Substitutions in an antibody Fv against tRNA-guanine(15) transglycosylase

A surface rich in charged side chains is comfortable in water, and any binder must repay the cost of pushing that water aside. This site on tRNA-guanine(15) transglycosylase poses that problem across helices, strands and loops, where acidic, basic and nonpolar residues lie close together. Every structure and binding outcome here is computed, and none is measured in an experiment.

Target sequence: MAKTSRADLRTTADYQFGRGAGDALFPAEAHLEIDYSTGGRPSQIHAPDGRLASMGTDGRFTLGFAGGRRLHDHLDAPAYRVYVGDESEPFVRDGENTFAKFVDDCGSEIRPGDEVLVVHEGGELLGVGRAELSATGMQDFQTGMAVMVREGVEEYVDAEA

Starting Fv: VH: EVQLVQSGAEVKKPGESLKISCKGSGYTFTDRVIGWVRQMPGKGLEWMGMIAPRDSSTYYSEKFKVQVTISADKSISTAYLQWSSLKASDTAMYYCARKLVFSLGAYGYWGQGTLVTVSS VL: DIVMTQTPLSLSVTPGQPASISCRSSQSLLFGGGSSYLHWYLQKPGQSPQLLIYEASIRLSGVPDRFSGSGSGTDFTLKISRVEAEDVGVYYCMQKFELPATFGQGTKVEIK

Folding the sequences together gives this model.
């Protein structure tokens, strides 16, 4: 079966996260360890700094914390960022979900199902996960789940140790 | 190895205060959230709330929000559950628990439990 | 709050025979990409709960392979392929999809 090429990985990331995201996540000369599903889909993509991403059955990436960190460095604020205050920050660090009532602000392009970066008010990356609400929904709703957090920064640090 | 060690059983009267403890070891205490779970005699498990020891931020289940106080002293790696005025209905086993890393919220580590008995 | 409903509430099993416990949630626990916020615990008599299965199907290290979990979304099953005396206790499912976390009522497994 044909496996997704590295060029295809970069193109997919650009479509999902915007121009330049593919180079940020998967630089052409990067050492990547890629596990493939039987259908040739990248099930896990690792670099020396940790899990970058996995490709879901919908053909979109889900981020590991290391991948989120690369996008955080590349994407200009507020792109794909969900901002939380002090009430949520310690829980998101441990991988807890983000409820809509704790979202202070977010990038205007976010749609349900997007991978997002959960950040503290000053921009520090706290976690990565999947948006459950649109940008408008996160800002307007006082109930419900805003982000399903997949990996928090403290989980990432523990895995390295 | 990760361990959560709780304070011993307590026998109290209605109206008395109580603070029970959960000491975490084998990991960096301030990096992990501690949850509290109640089990009334002969009943199932009920989630009460959690605390982030780094800054003592808490989240309570609405049922328990005014009934108990969750706190921590990070200098001694200890979380606490506290009542200002116990009721007979507070009689239960209380557990602290910690998440298994990368587990979507699964409690992988549990304290041994603290039995609290409140009777006249 | 998400309601977790276990069936049966009590189960009496001949040693060596299979057992199956159902857990149903009042709403989907599915995380994108197929993982579910559903976890199984065993509380043996006189002991603390212990994690058996997390994310519906992942067996915790050290848990015997006779335990397996399956299901997705709202319907989940824990199976014990051959019940042993040490498997006696109360089994709970738990969600932490949203707060507050909630447990099922428990299923008491006994040897007859």

Binder residues are marked VH or VL and numbered sequentially along each chain, without an antibody numbering scheme. Each step makes substitutions in the working design, the best variant so far, and is compared with it.

Step 1. How does a variant with VH Y59I and VL F31Y compare with the starting Fv in affinity? Prediction: It far outperforms the start, which has no reliably modelled binding position. VH I59 in CDR-H2 rests against target F91. VL Y31 in CDR-L1 lies against target R130, M148 and R150, hydrogen bonds to E115 and makes a backbone hydrogen bond with R130. Either substitution could account for the gain, and both enter the working design.

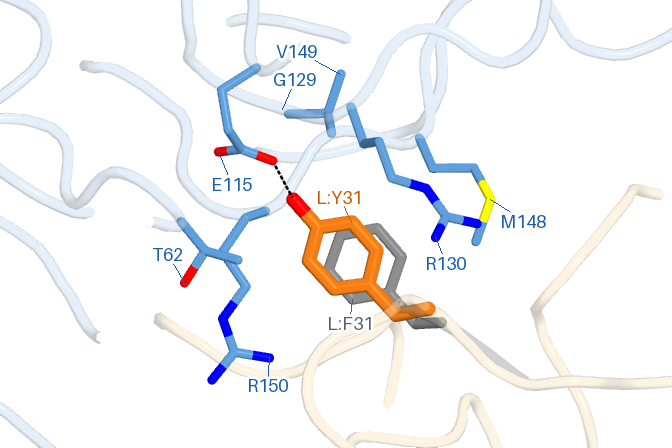
VL F31Y, with the old side chain gray, the new one orange and target residues, including E115, R130, M148 and R150, blue. In every panel, a dashed line is a polar contact in that particular model; the text goes by what most predictions agree on, which may be fewer bonds.

Step 2. Could VH S103A weaken the interaction? Prediction: Yes, it likely weakens it greatly. VH S103 in CDR-H3 only grazes target R150 and E155, yet without its hydroxyl the Fv has no dependable placement. The contacts do not explain this, although the hydroxyl may help shape the loop. Serine stays.

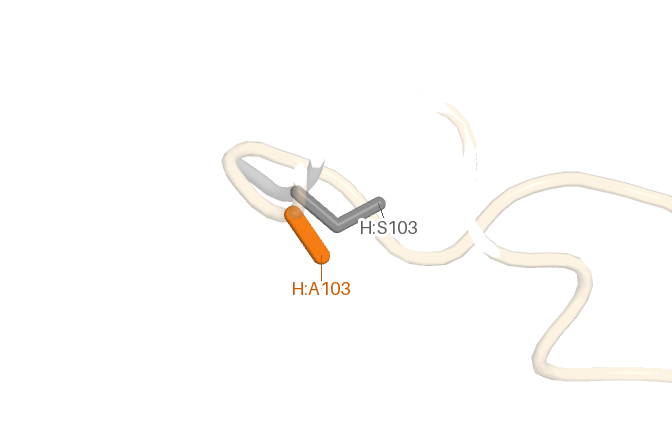
VH S103A, laid onto the earlier design's pose, with no target residue close enough to draw.

Step 3. Do VH D31Y and VL Y37L weaken or strengthen binding? Prediction: They weaken it sharply, leaving the binding position uncertain. VH D31 in CDR-H1 sits near the like charges of target E154 and D158, while VL Y37 in CDR-L1 hydrogen bonds to target N97 and touches M148. Leucine's side chain cannot make that bond, which is a plausible cost, but the two effects are not separated. Neither substitution is kept.

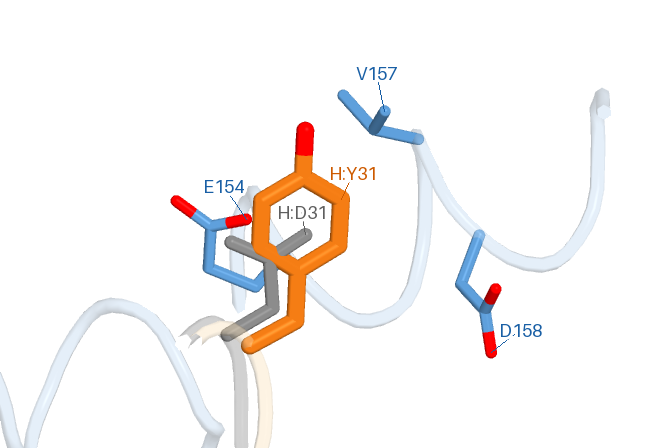
VH D31Y beside target E154, V157 and D158.

Step 4. Does VH D31K strengthen or weaken the complex? Prediction: It strengthens it. Lysine keeps the aspartate's contact with target E154 and forms a salt bridge to it. Exchanging repulsion for attraction beside this acidic helix probably explains the gain. VH K31 joins the working design.

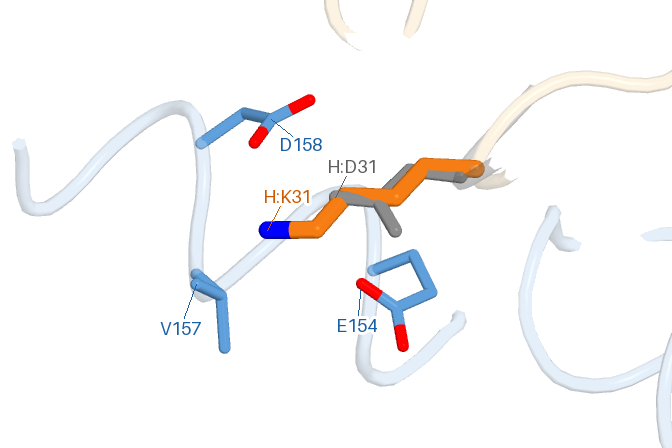
VH D31K beside target E154, V157 and D158.

Step 5. Consider VH F102G: does binding drop? Prediction: Yes, it drops steeply. VH F102 in CDR-H3 spreads over target E151, E155, Y156 and A159 and makes a backbone hydrogen bond with E155. With glycine, no convincing complex emerges, perhaps because the packing is gone and the loop is more flexible. Phenylalanine stays.

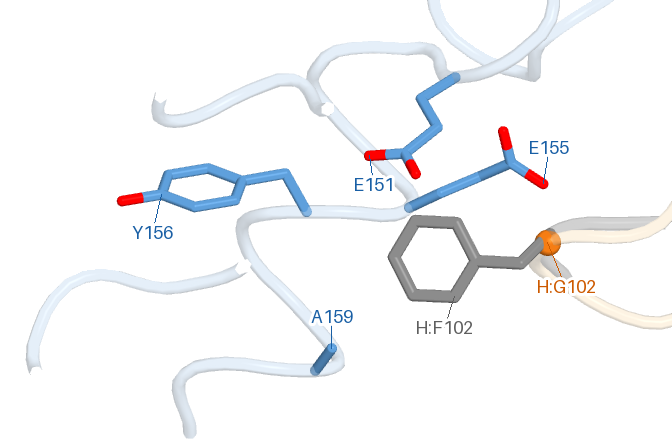
VH F102G, laid onto the earlier design's pose, with target E151, E155, Y156 and A159.

Step 6. Does a variant with VH F102G, VH L104R and VL Y31F bind more tightly than the working design? Prediction: No, binding is far weaker. VH G102 keeps only the backbone bond to target E155. VH L104 in CDR-H3 leans on target R150, whereas arginine, a like charge, hardly reaches it. VL F31 still meets target R130 and M148 but loses R150 and both hydrogen bonds. Step 5 suggests that the glycine alone could explain the fall, so the other two remain unjudged. All three are set aside.

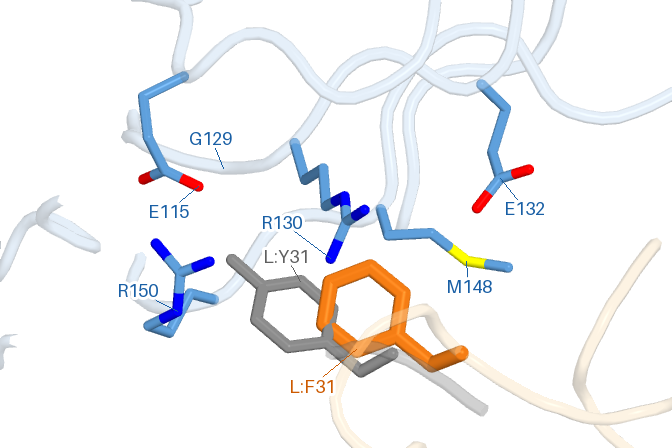
VL Y31F among target E115, R130, M148 and R150.

Step 7. How does affinity compare after VH R32T, VH V33N and VL Y31W? Prediction: It falls far short of the working design, with no trustworthy placement of the Fv. In CDR-H1, VH R32 forms salt bridges with target D94 and D158, and VH V33 nestles against F91 and D94. The substitutions remove that positive charge, make the valine position polar and enlarge the VL ring beside target M148. Any of these might hurt, and none is kept.

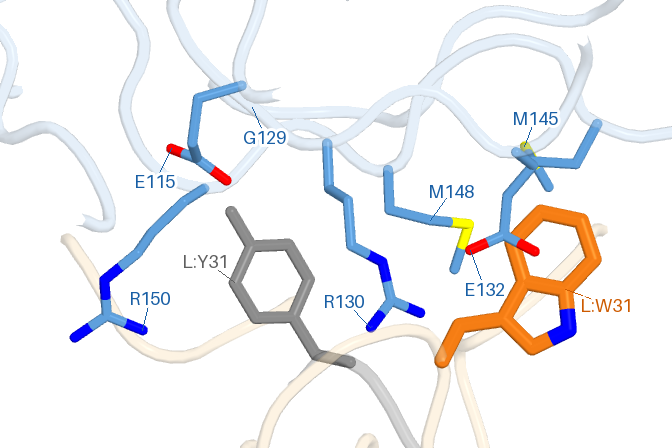
VL Y31W, laid onto the earlier design's pose, near target E115, R130, M148 and R150.

Step 8. Could VH D55N and VL G32D weaken the interaction? Prediction: That is unlikely; they should strengthen it. VH D55 in CDR-H2 lies close to the negative charge of target E89. Neutral asparagine removes that pairing, keeps contact with target P90 and hydrogen bonds to the D86 backbone. VL D32 only brushes target T62 and R130. Elsewhere, VH S57 gains a bond to the target E87 backbone, while VL L30 and VL Y31 lose bonds to target R130 and E115, respectively. Relief of repulsion is a reasonable explanation, though it is not isolated. Both substitutions carry forward.

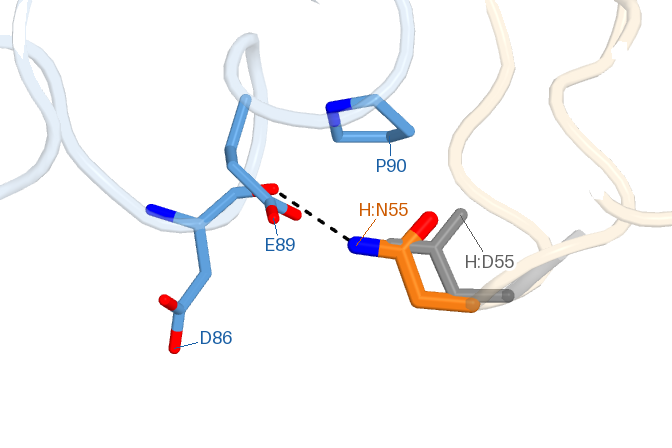
VH D55N beside target D86, E89 and P90.

Step 9. Do VH P53A, VL Y31F and VL F97L weaken or strengthen binding? Prediction: They strengthen it. VH position 53 in CDR-H2 has no consistent target contact before or after. VL F31 loses the backbone bond to target R130 but still covers R130, M148 and R150, so the tyrosine hydroxyl appears dispensable here. VL L97 in CDR-L3 preserves the contacts with target N97, M145 and M148. Meanwhile, target R150 trades its salt bridge with VL E55 for one with VL D32. The contacts single out no cause, and all three substitutions enter the working design.

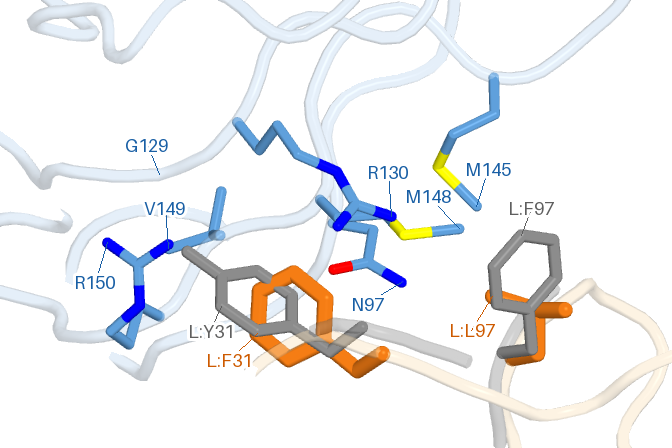
VL Y31F and VL F97L with target N97, R130, M145, M148 and R150.

Step 10. Does VH I59V strengthen or weaken the complex? Prediction: It does neither. Valine is one carbon smaller but still reaches target F91, suggesting that either branched nonpolar side chain suits this ring. The working design keeps isoleucine.

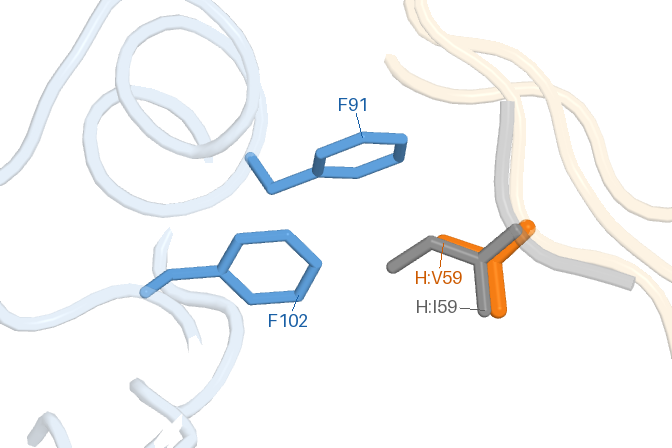
VH I59V beside the target's F91 and F102.

Step 11. Consider VH R32G, VH V101I and VL F31L: does binding drop? Prediction: Yes, it drops. Glycine gives up the arginine's salt bridges to target D94 and D158, and neighbouring VH K31 loses its own bridge to D158. VL L31 holds target M148 but loses R130 and R150. VH I101 in CDR-H3 adds target D158 to the valine's contact with E155, apparently too little to compensate. The set is discarded.

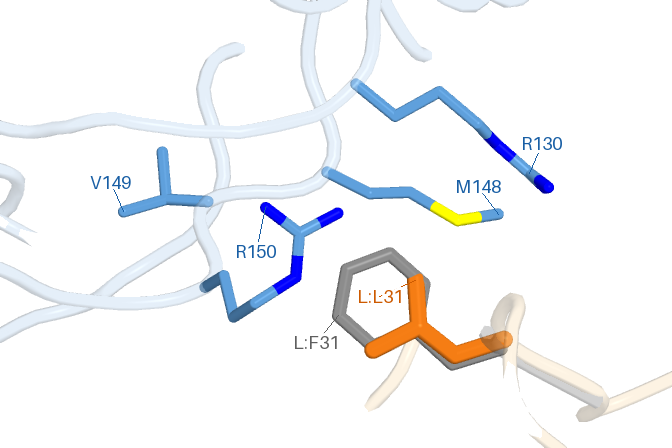
VL F31L with target R130, M148, V149 and R150.

Step 12. Does a variant with VL F31L alone bind more tightly than the working design? Prediction: No, binding is weaker. Leucine again keeps only target M148, and the decline comes despite a new salt bridge between VL D32 and target R130. A flat aromatic ring probably fits against the target's two arginines better than a branched chain does. Phenylalanine stays.

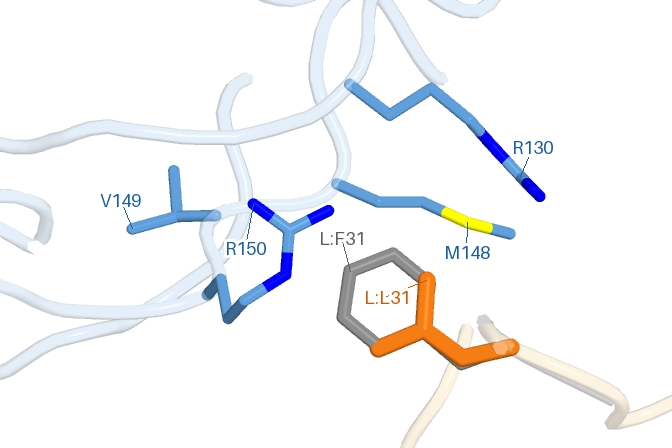
The single substitution VL F31L with target R130, M148, V149 and R150.

Step 13. How does affinity compare after VH V101H and VH F102R? Prediction: It closely matches the working design. VH R102 loses the ring's contacts with target E151 and A159, but lies along E155 and hydrogen bonds to its backbone. VH H101 reaches beyond target E155 to D158 and E160, and new salt bridges form elsewhere with target D94 and E160. Polar gains may offset the lost packing. The working design is unchanged.

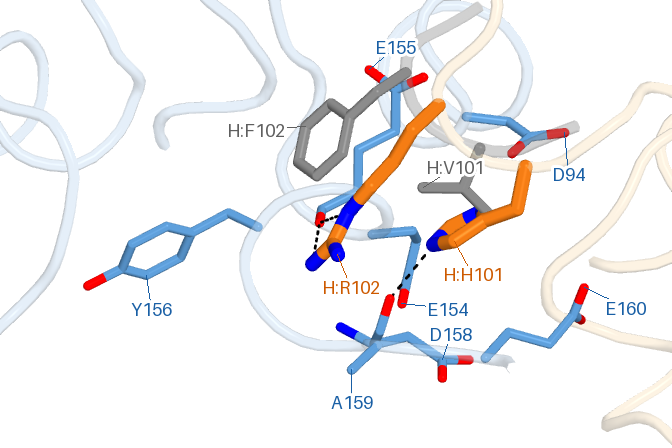
VH V101H and VH F102R near target D94, E155, D158, A159 and E160.

Step 14. Could VH I51L and VH R54L weaken the interaction? Prediction: That is unlikely; it should stay similar. In CDR-H2, either residue at VH 51 only skims target F91. VH R54 forms a salt bridge with target E89 but also sits near the positive R93. Leucine sheds both interactions and keeps contact with target P90, so the lost attraction and repulsion may roughly cancel. Neither substitution is adopted.

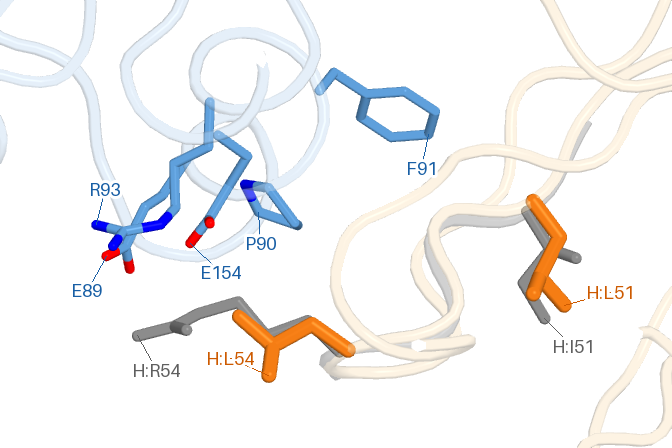
VH I51L and VH R54L near target E89, P90, F91 and R93.

Step 15. Do VH K31Y and VH R32H weaken or strengthen binding? Prediction: Neither; it holds steady. Both positions lose their salt bridges, but VH Y31 rests on target E154 and V157, and VH H32 hydrogen bonds to target D94 and D158. VH R54 also gains a bridge to target E154. These contacts seem to make up the difference, and the working design stays as it is.

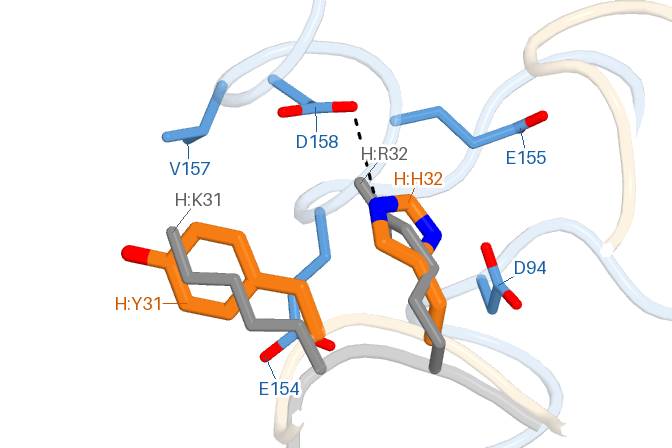
VH K31Y and VH R32H near target D94, E154, V157 and D158.

The best design overall is the one from step 9, which is predicted to bind far better than the start and has a confidently modelled interface. It carries VH D31K, P53A, D55N and Y59I, together with VL G32D and F97L, while VL position 31 is back to phenylalanine.

Final Fv: VH: EVQLVQSGAEVKKPGESLKISCKGSGYTFTKRVIGWVRQMPGKGLEWMGMIAARNSSTIYSEKFKVQVTISADKSISTAYLQWSSLKASDTAMYYCARKLVFSLGAYGYWGQGTLVTVSS VL: DIVMTQTPLSLSVTPGQPASISCRSSQSLLFDGGSSYLHWYLQKPGQSPQLLIYEASIRLSGVPDRFSGSGSGTDFTLKISRVEAEDVGVYYCMQKLELPATFGQGTKVEIK

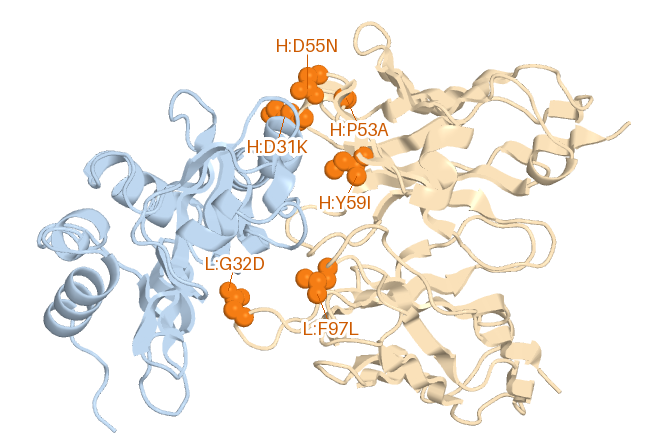
The whole final complex, with the target pale blue, the binder pale orange and side chains that differ from the start shown as orange spheres.

For this target, the predictions favor positive or hydrogen-bonding partners for the acidic D94, E154, E155 and D158, supplied here by VH K31, R32 and K99. Tyrosine and histidine together serve about as well at VH 31 and 32. Near target E89, neutral VH N55 belongs to a favored pair with VL D32. Target F91 is covered by nonpolar side chains, including VH V33 and either isoleucine or valine at VH 59. Target R130, M148 and R150 favor a six-membered aromatic ring at VL 31, with VL Y37 and L97 bonding to target N97 nearby.

In CDR-H3, the predictions favor serine at VH 103 and a substantial side chain at VH 102, either phenylalanine or, alongside VH H101, arginine. They argue against aspartate at VH 31, glycine at VH 102, alanine at VH 103 and leucine at VL 31. Small residues at VH 32 also look risky, though that evidence comes only from combined substitutions.